# Nanobody design against a Bacteroidota N-acetyltransferase domain-containing protein

Target sequence: MKEEFLTIPLVKNETDHQYEITIDGSKAFITYRENPAMITLLHTEVEPALQGNGASTAVIEKTLDAIEQSGKKLNPLCPLVVAYIKRHPEWKRIVTEQSKSLD

Starting nanobody, numbered sequentially along the chain like the target: QVQLQESGGGLVQAGGSLRLSCAASGTPISYYNIGWYRQAPGKQREWVAGIVRDGKTAYADFVKGRFTISRDNAKNTVFLQMNSLKPEDTAVYYCNRLIWGGPILDAPWGKGTQVTVSS

The two are predicted to dock like this:
Amino acid sequence: MKEEFLTIPLVKNETDHQYEITIDGSKAFITYRENPAMITLLHTEVEPALQGNGASTAVIEKTLDAIEQSGKKLNPLCPLVVAYIKRHPEWKRIVTEQSKSLD
Amino acid sequence: QVQLQESGGGLVQAGGSLRLSCAASGTPISYYNIGWYRQAPGKQREWVAGIVRDGKTAYADFVKGRFTISRDNAKNTVFLQMNSLKPEDTAVYYCNRLIWGGPILDAPWGKGTQVTVSS
């Protein structure tokens, strides 16, 4: 991710069920469902002001780090997250058994 | 869970150099984005430098040009090379996964390594 994103906080918005970053008032976010063992990532959206600057990659990577830290497994239904994991297959270490065949 | 151990601190005169080490155990360090943080007495812990998995680096303005973060995957270690040290750099230095806020705010911190810069 770009240097400017390294210090941007990730917020887990439990009201709207999304992980988000905010830059100059614009958001990039990933919606989720959660149970005690697993977090399912559903949809990634980048507001127009942040498109084309790497914000989707930043929010995805930050979210994967947060899920691993929580000790939960990942179910990646979001196409952008699936594509990211294909490029970075080390992340399969947190993916649920049902989703490990991403190829 | 990754376990990280800080080392390499010490007493050094102003203008001197130190290299801090952040050694990972049980898991490849290359799986993680790693940050160095510091905390001086009576101050809040602050981010100093970071290295992401793809090798890109970032620095806080107050250390830019003086400090270099690097990763050696064979040693399973992230280093912080600190040059041109100032008394203001005196602090306990910690390494951790990069802190994003939210769920990782409760991430455990190690004991850190003390850096003392005398004038």

All structures and binding outcomes here came from computational prediction, and none was measured.

## 1. R53N and T57I

The predicted affinity of the variant carrying R53N and T57I was lower than that of the starting design, which remained the current lead. In the binder's CDR2, R53 had formed a salt bridge with target E61 and packed against target W91, while T57 only grazed target E3 and L6.

The variant could not be placed on the target with confidence. Asparagine lacks the charge and reach of arginine, so losing the salt bridge was a plausible cause, although the two substitutions were not tested separately.

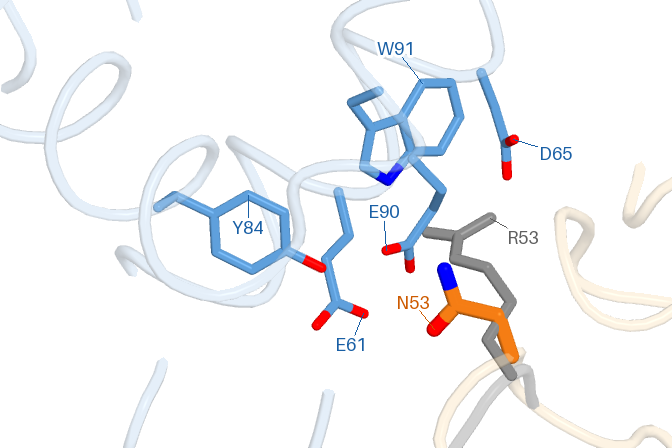
R53N is shown with target E61, D65, Y84, E90 and W91, with the old side chain in gray, the new one in orange and target residues in blue. The close-ups each come from a single predicted structure, whose polar contacts are dashed; the description keeps to bonds found in a majority of the models.

## 2. Y31K

Introduced into the current lead, Y31K loosened predicted binding and was not kept. The CDR1 tyrosine had rested against target E90 and R93, and the lysine variant gave no reliable pose. A flat aromatic ring may suit this mixed-charge patch better than a flexible cation, which could pair with E90 but would be repelled by R93.

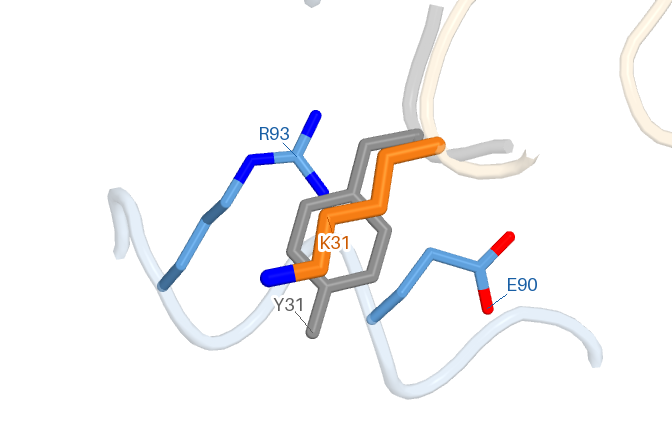
Y31K is shown beside target E90 and R93.

## 3. N33F and I104A

With N33F and I104A, the binder was predicted to hold the target more tightly, and this variant became the current lead. In CDR1, N33 had hydrogen-bonded to target D65, whereas F33 packed against target M1, E61 and D65. In CDR3, I104 had lain against target A66, and the smaller alanine met target Q69 instead. Binder R53 also gained packing on target E90.

The broader surface of the phenyl ring may have made up for the lost hydrogen bond, but the gain could not be assigned to either substitution alone.

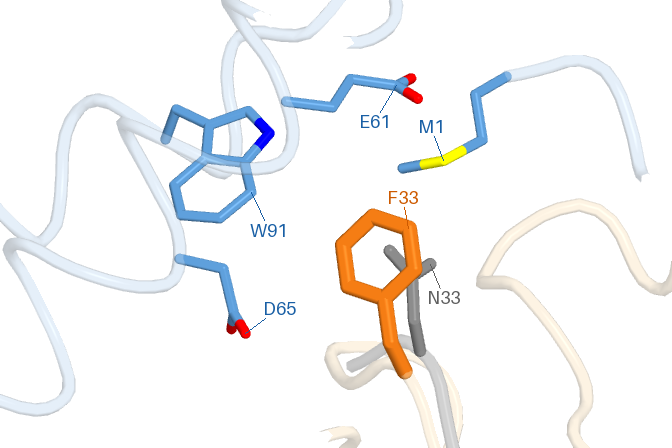
N33F is shown among target M1, E61, D65 and W91.

## 4. G101L

With G101L, predicted binding came out stronger than for the current lead, and the substitution was carried forward. The CDR3 glycine had made only marginal contact with target L10. Leucine packed against L10, V11 and A66 of the target. These residues are all nonpolar, so the likely benefit was the burial of a hydrophobic patch that glycine had left uncovered.

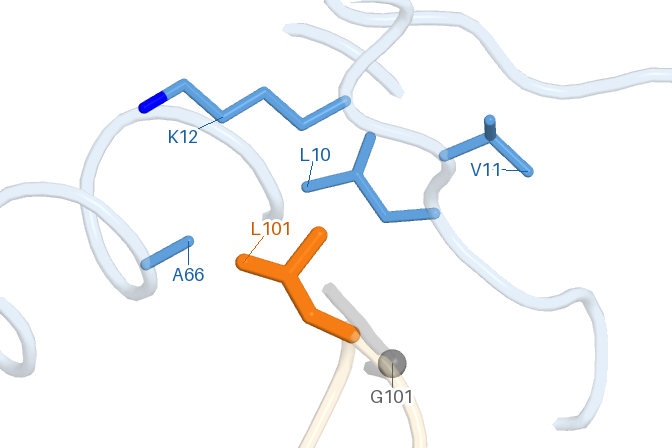
G101L is shown with target L10, V11, K12 and A66.

## 5. A58P

A58P brought a large loss of predicted binding, so the alanine stayed. At the end of CDR2, A58 had packed on target L6, and proline touched both L6 and E3. Binder L105 also picked up target K12. However, binder F33 lost its packing on target D65, and binder R53 no longer lay against target E90 or W91.

Proline restricts the backbone and removes an amide hydrogen. It may have shifted the binder enough to trade valuable contacts for poorer ones.

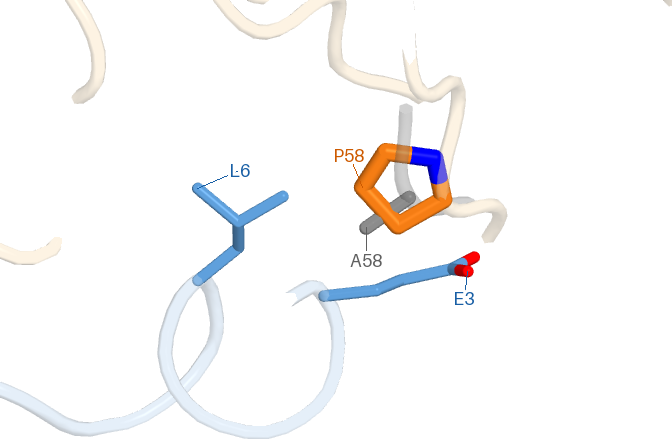
A58P is shown next to target E3 and L6.

## 6. A104I

Predicted affinity improved with A104I, which restored the starting residue and gave a new current lead. Neither alanine nor isoleucine at this CDR3 position held a steady contact with the target in this comparison, and binder W100 lost its backbone hydrogen bond to target L10.

The contacts did not explain the gain, though an effect on loop shape was possible. The result also cast doubt on I104A as the source of the improvement in variant 3.

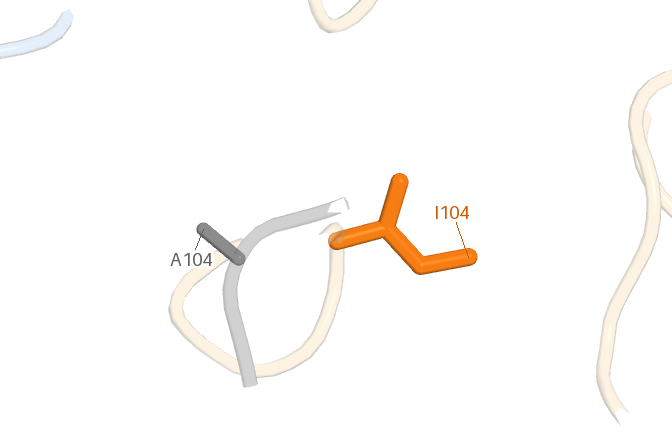
A104I is shown with no target residue close enough to be drawn.

## 7. L101S

Placed in the current lead, L101S greatly weakened predicted binding and was discarded. Leucine had covered target L10, V11, K12 and A66, while serine scarcely reached L10. The neighboring binder W100 regained its backbone hydrogen bond to target L10 and packed on target L6, but lost its packing on L10. Binder K56 also came away from target E3.

Since both glycine and serine fared worse than leucine, position 101 appeared to need a nonpolar side chain large enough to span the patch.

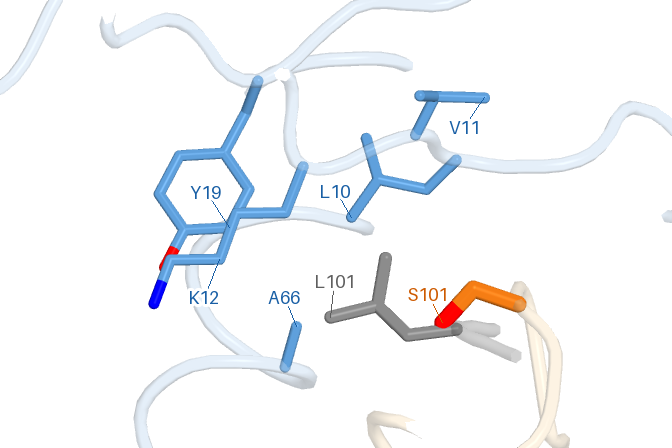
L101S is shown with target L10, V11, K12, Y19 and A66.

## 8. W100S

The W100S variant was predicted to bind far more loosely, and the current lead was unchanged. The CDR3 tryptophan had packed against target M1, L10, K62 and D65 and hydrogen-bonded to D65. With serine, no dependable complex emerged.

An indole combines a broad nonpolar face with a hydrogen-bond donor, and serine can replace almost none of that surface. This single substitution pointed to W100 as an anchor of the interface.

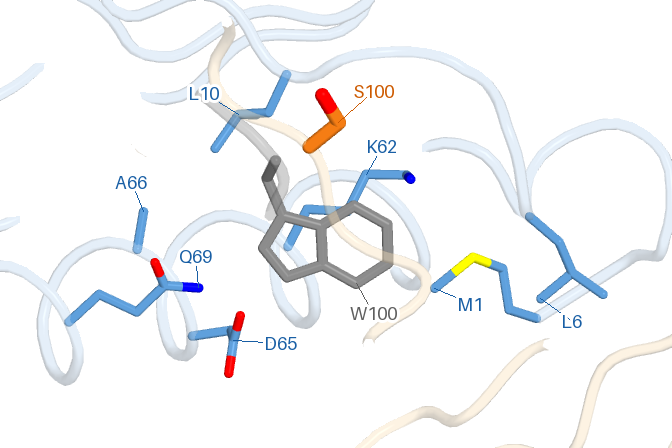
W100S is shown among target M1, L6, L10, K62, D65, A66 and Q69.

## 9. Y32E and W100E

With Y32E and W100E, computed binding came out far weaker than for the current lead, and neither was retained. Y32 in CDR1 had only brushed target E68 and R93, while W100 had occupied the site formed by target M1, L10, K62 and D65. The variant's pose was too uncertain to assign new contacts.

Losing the tryptophan could have been enough, given variant 8. The glutamates may also have been repelled by target D65 and E68, but their separate effects were unknown.

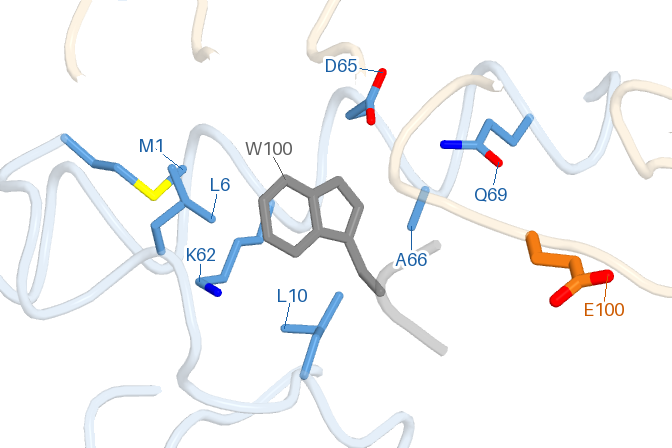
W100E is shown, with the variant laid onto the earlier design's pose, among target M1, L6, L10, K62, D65, A66 and Q69.

## 10. K56T and W100T

Taking on K56T and W100T cost the binder a great deal of predicted affinity, and the pair was dropped. In CDR2, K56 had packed on target K2 and E3, and threonine kept only E3. T100 made a backbone hydrogen bond to target L10 but none of the tryptophan's side-chain contacts.

Binder D54 gained a hydrogen bond to the backbone of target M1. Meanwhile, binder Y31 lost target E90, binder F33 lost target W91, and binder R53 lost its hydrogen bond to target Y84. Removal of the indole was again the likeliest cause, which left the effect of K56T unresolved.

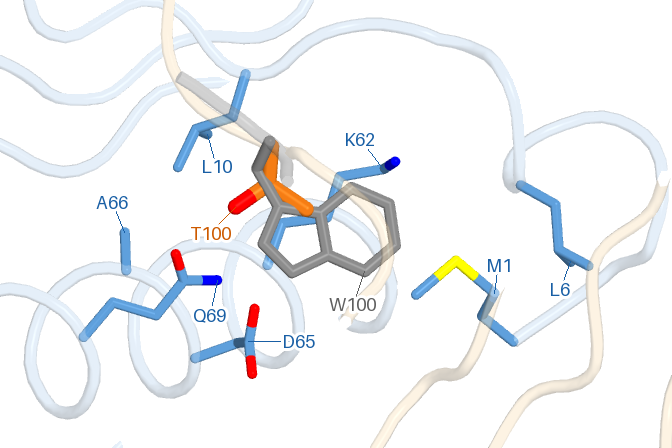
W100T is shown with target M1, L6, L10, K62, D65, A66 and Q69.

## 11. P103T and L105Q

Predicted affinity rose with P103T and L105Q, and both entered the current lead. Neither CDR3 position held a steady target contact before or after substitution, but binder W100 recovered its backbone hydrogen bond to target L10.

Replacing a rigid proline and a hydrophobic leucine with polar residues may have let the loop settle more favorably. The hydrogen bond was at best a partial explanation, because it had been lost in variant 6 and regained in variant 7 with the opposite association to predicted binding.

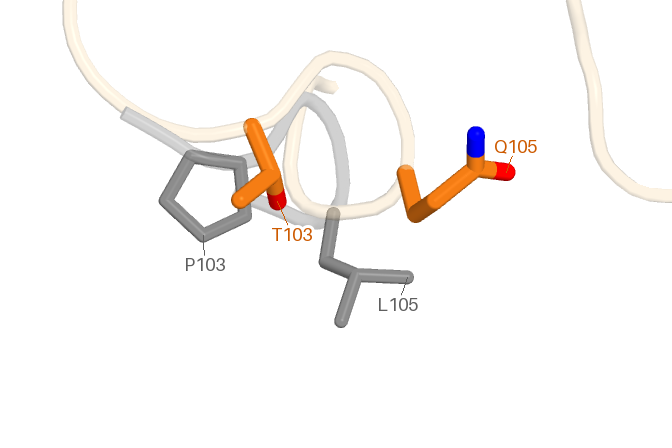
P103T and L105Q are shown with no target residue near enough to be drawn.

## 12. I99E

Built into the current lead, I99E sharply loosened predicted binding and was not adopted. Both isoleucine and glutamate made only glancing contact with target Q69, so the contacts did not account for the loss. The isoleucine may have supported the CDR3 loop next to W100, or the added negative charge may have been unfavorable near a target helix carrying D65 and E68.

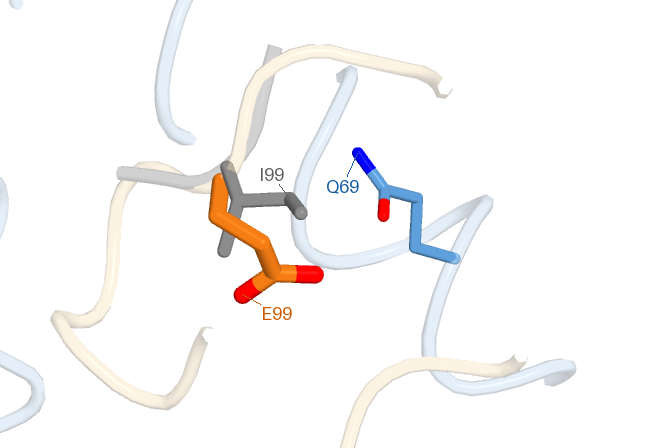
I99E is shown beside target Q69.

## 13. F33N and K56T

With F33N and K56T, the binder was expected to grip the target more tightly, and the variant became the current lead. F33 had packed on target E61, D65 and W91, and the restored asparagine hydrogen-bonded to E61. K56 had by then only skimmed target M1, K2, E3 and L6, whereas threonine hydrogen-bonded to the M1 backbone and packed on E3.

Binder V52 gained packing on target M1, and binder L98 on target L6. Binder R53 gained a salt bridge with target E61 while losing its hydrogen bond to target Y84. The shorter side chains may have let the binder sit closer to the target's N-terminus, though neither substitution was isolated. The result suggested that K56T had not driven the loss in variant 10.

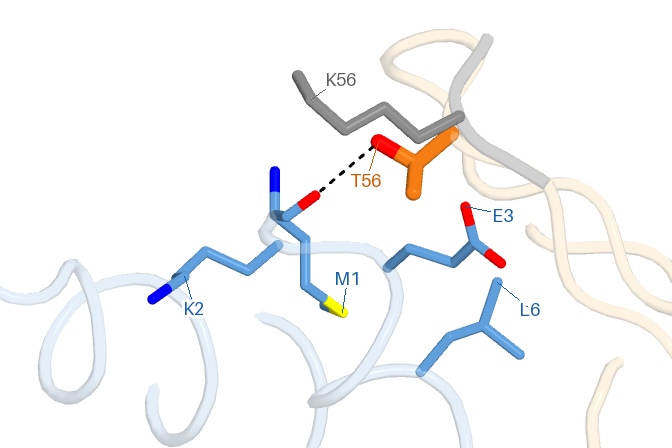
K56T is shown with target M1, K2, E3 and L6.

## 14. R53K and A58F

With R53K and A58F, predicted binding came out much weaker than for the current lead, which was retained. R53 had formed salt bridges with target E61 and E90 and packed on E90 and W91. Lysine kept only the salt bridge to E90. F58 added target T7 to alanine's contact with L6, but binder V52 and T56 lost their contacts with target M1, and binder L98 left target L6.

Lysine lacks the broad, flat guanidinium group that can link acids and lie against a ring, and phenylalanine may have pushed the binder away from the N-terminus. Either could have caused the loss.

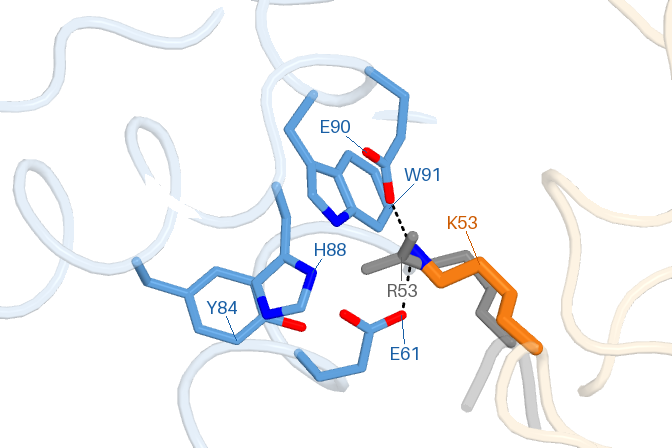
R53K is shown with target E61, Y84, H88, E90 and W91.

## 15. Y31E and G50N

Adding Y31E and G50N resulted in a large drop in predicted binding, and both were set aside. E31 kept the tyrosine's backbone hydrogen bond to target R93 and added a salt bridge to it, but no longer packed on E90 or R93. At CDR2 position 50, glycine and asparagine alike made little contact with target L6.

Binder Y32 gained packing on target R93, binder T56 on target L6, and binder N33 hydrogen-bonded to target D65. Against this, binder V52 and W100 lost target M1, and binder L98 lost target L6. As in variant 2, a charge may have been a poor replacement for the ring, although crowding by N50 could also have been responsible.

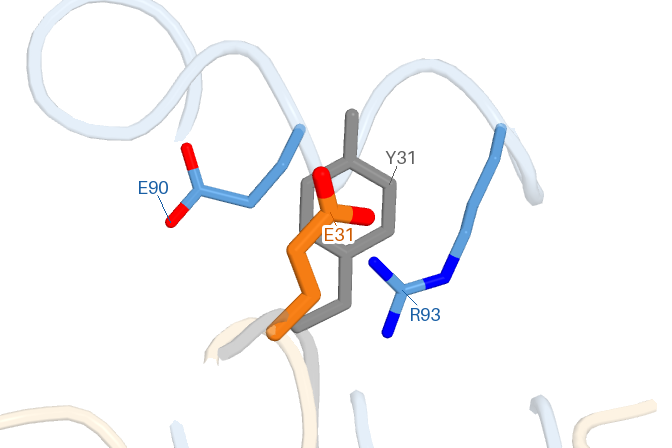
Y31E is shown next to target E90 and R93.

## 16. Y32I and R97K

Predicted affinity fell with Y32I and R97K, leaving the current lead in place. Y32 had lightly touched target E68 and R93, and isoleucine held no steady contact. In CDR3, R97 had formed salt bridges with target D65 and E68 and packed on E68 and Q69, despite lying near the like charge of target R93.

Lysine was no longer close to R93 and kept the E68 salt bridge and Q69 packing, but lost D65 and the packing on E68. Arginine's ability to engage both acids probably mattered, though Y32I may have contributed.

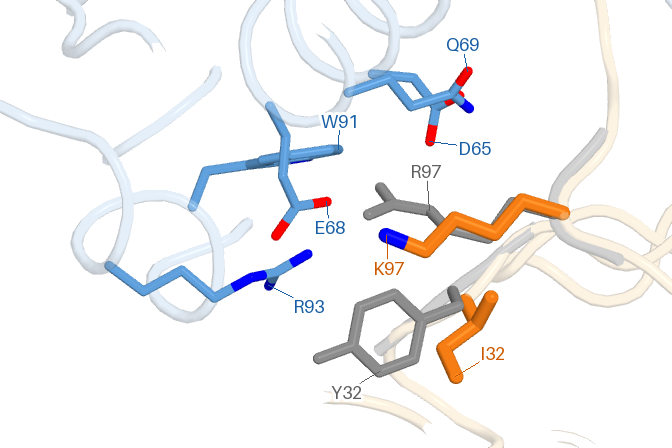
R97K and Y32I are shown with target D65, E68, Q69, W91 and R93.

## The best design and what the target favors

Variant 13 was the best design overall, with a confidently modelled interface and far stronger predicted binding than the start. It differed from the starting nanobody by K56T, G101L, P103T and L105Q.

Final sequence: QVQLQESGGGLVQAGGSLRLSCAASGTPISYYNIGWYRQAPGKQREWVAGIVRDGTTAYADFVKGRFTISRDNAKNTVFLQMNSLKPEDTAVYYCNRLIWLGTIQDAPWGKGTQVTVSS

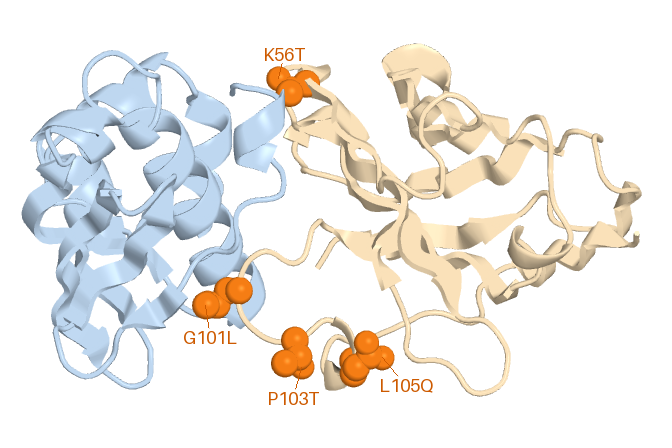
The final complex is shown with the target in pale blue, the binder in pale orange and the side chains that differ from the start as orange spheres.

The predictions most clearly favored large hydrophobic side chains at binder positions 100 and 101. W100 packed on target M1, K62 and D65 and hydrogen-bonded to the backbones of L6 and L10, while L101 covered target L10, V11, K12 and A66. Small polar residues fared very poorly at both positions.

Around this core, the predictions favored arginines that paired with the target's acids: binder R53 with E61 and E90, and binder R97 with D65 and E68. Lysine kept only part of each network, although both tests included a second substitution. Tyrosine was preferred at binder position 31, against target E90 and R93. Near the target's N-terminus, the best design used compact residues, with V52, D54 and T56 meeting target M1 and A58 resting on target L6. Position 33 showed no settled preference between asparagine and phenylalanine.

The predictions argued against replacing W100 or shrinking L101, and against a charge at position 31, glutamate at 99, and proline or possibly bulk at 58. They also favored T103, I104 and Q105 in CDR3, none of which held a steady target contact, so residues outside the interface appeared to matter as well.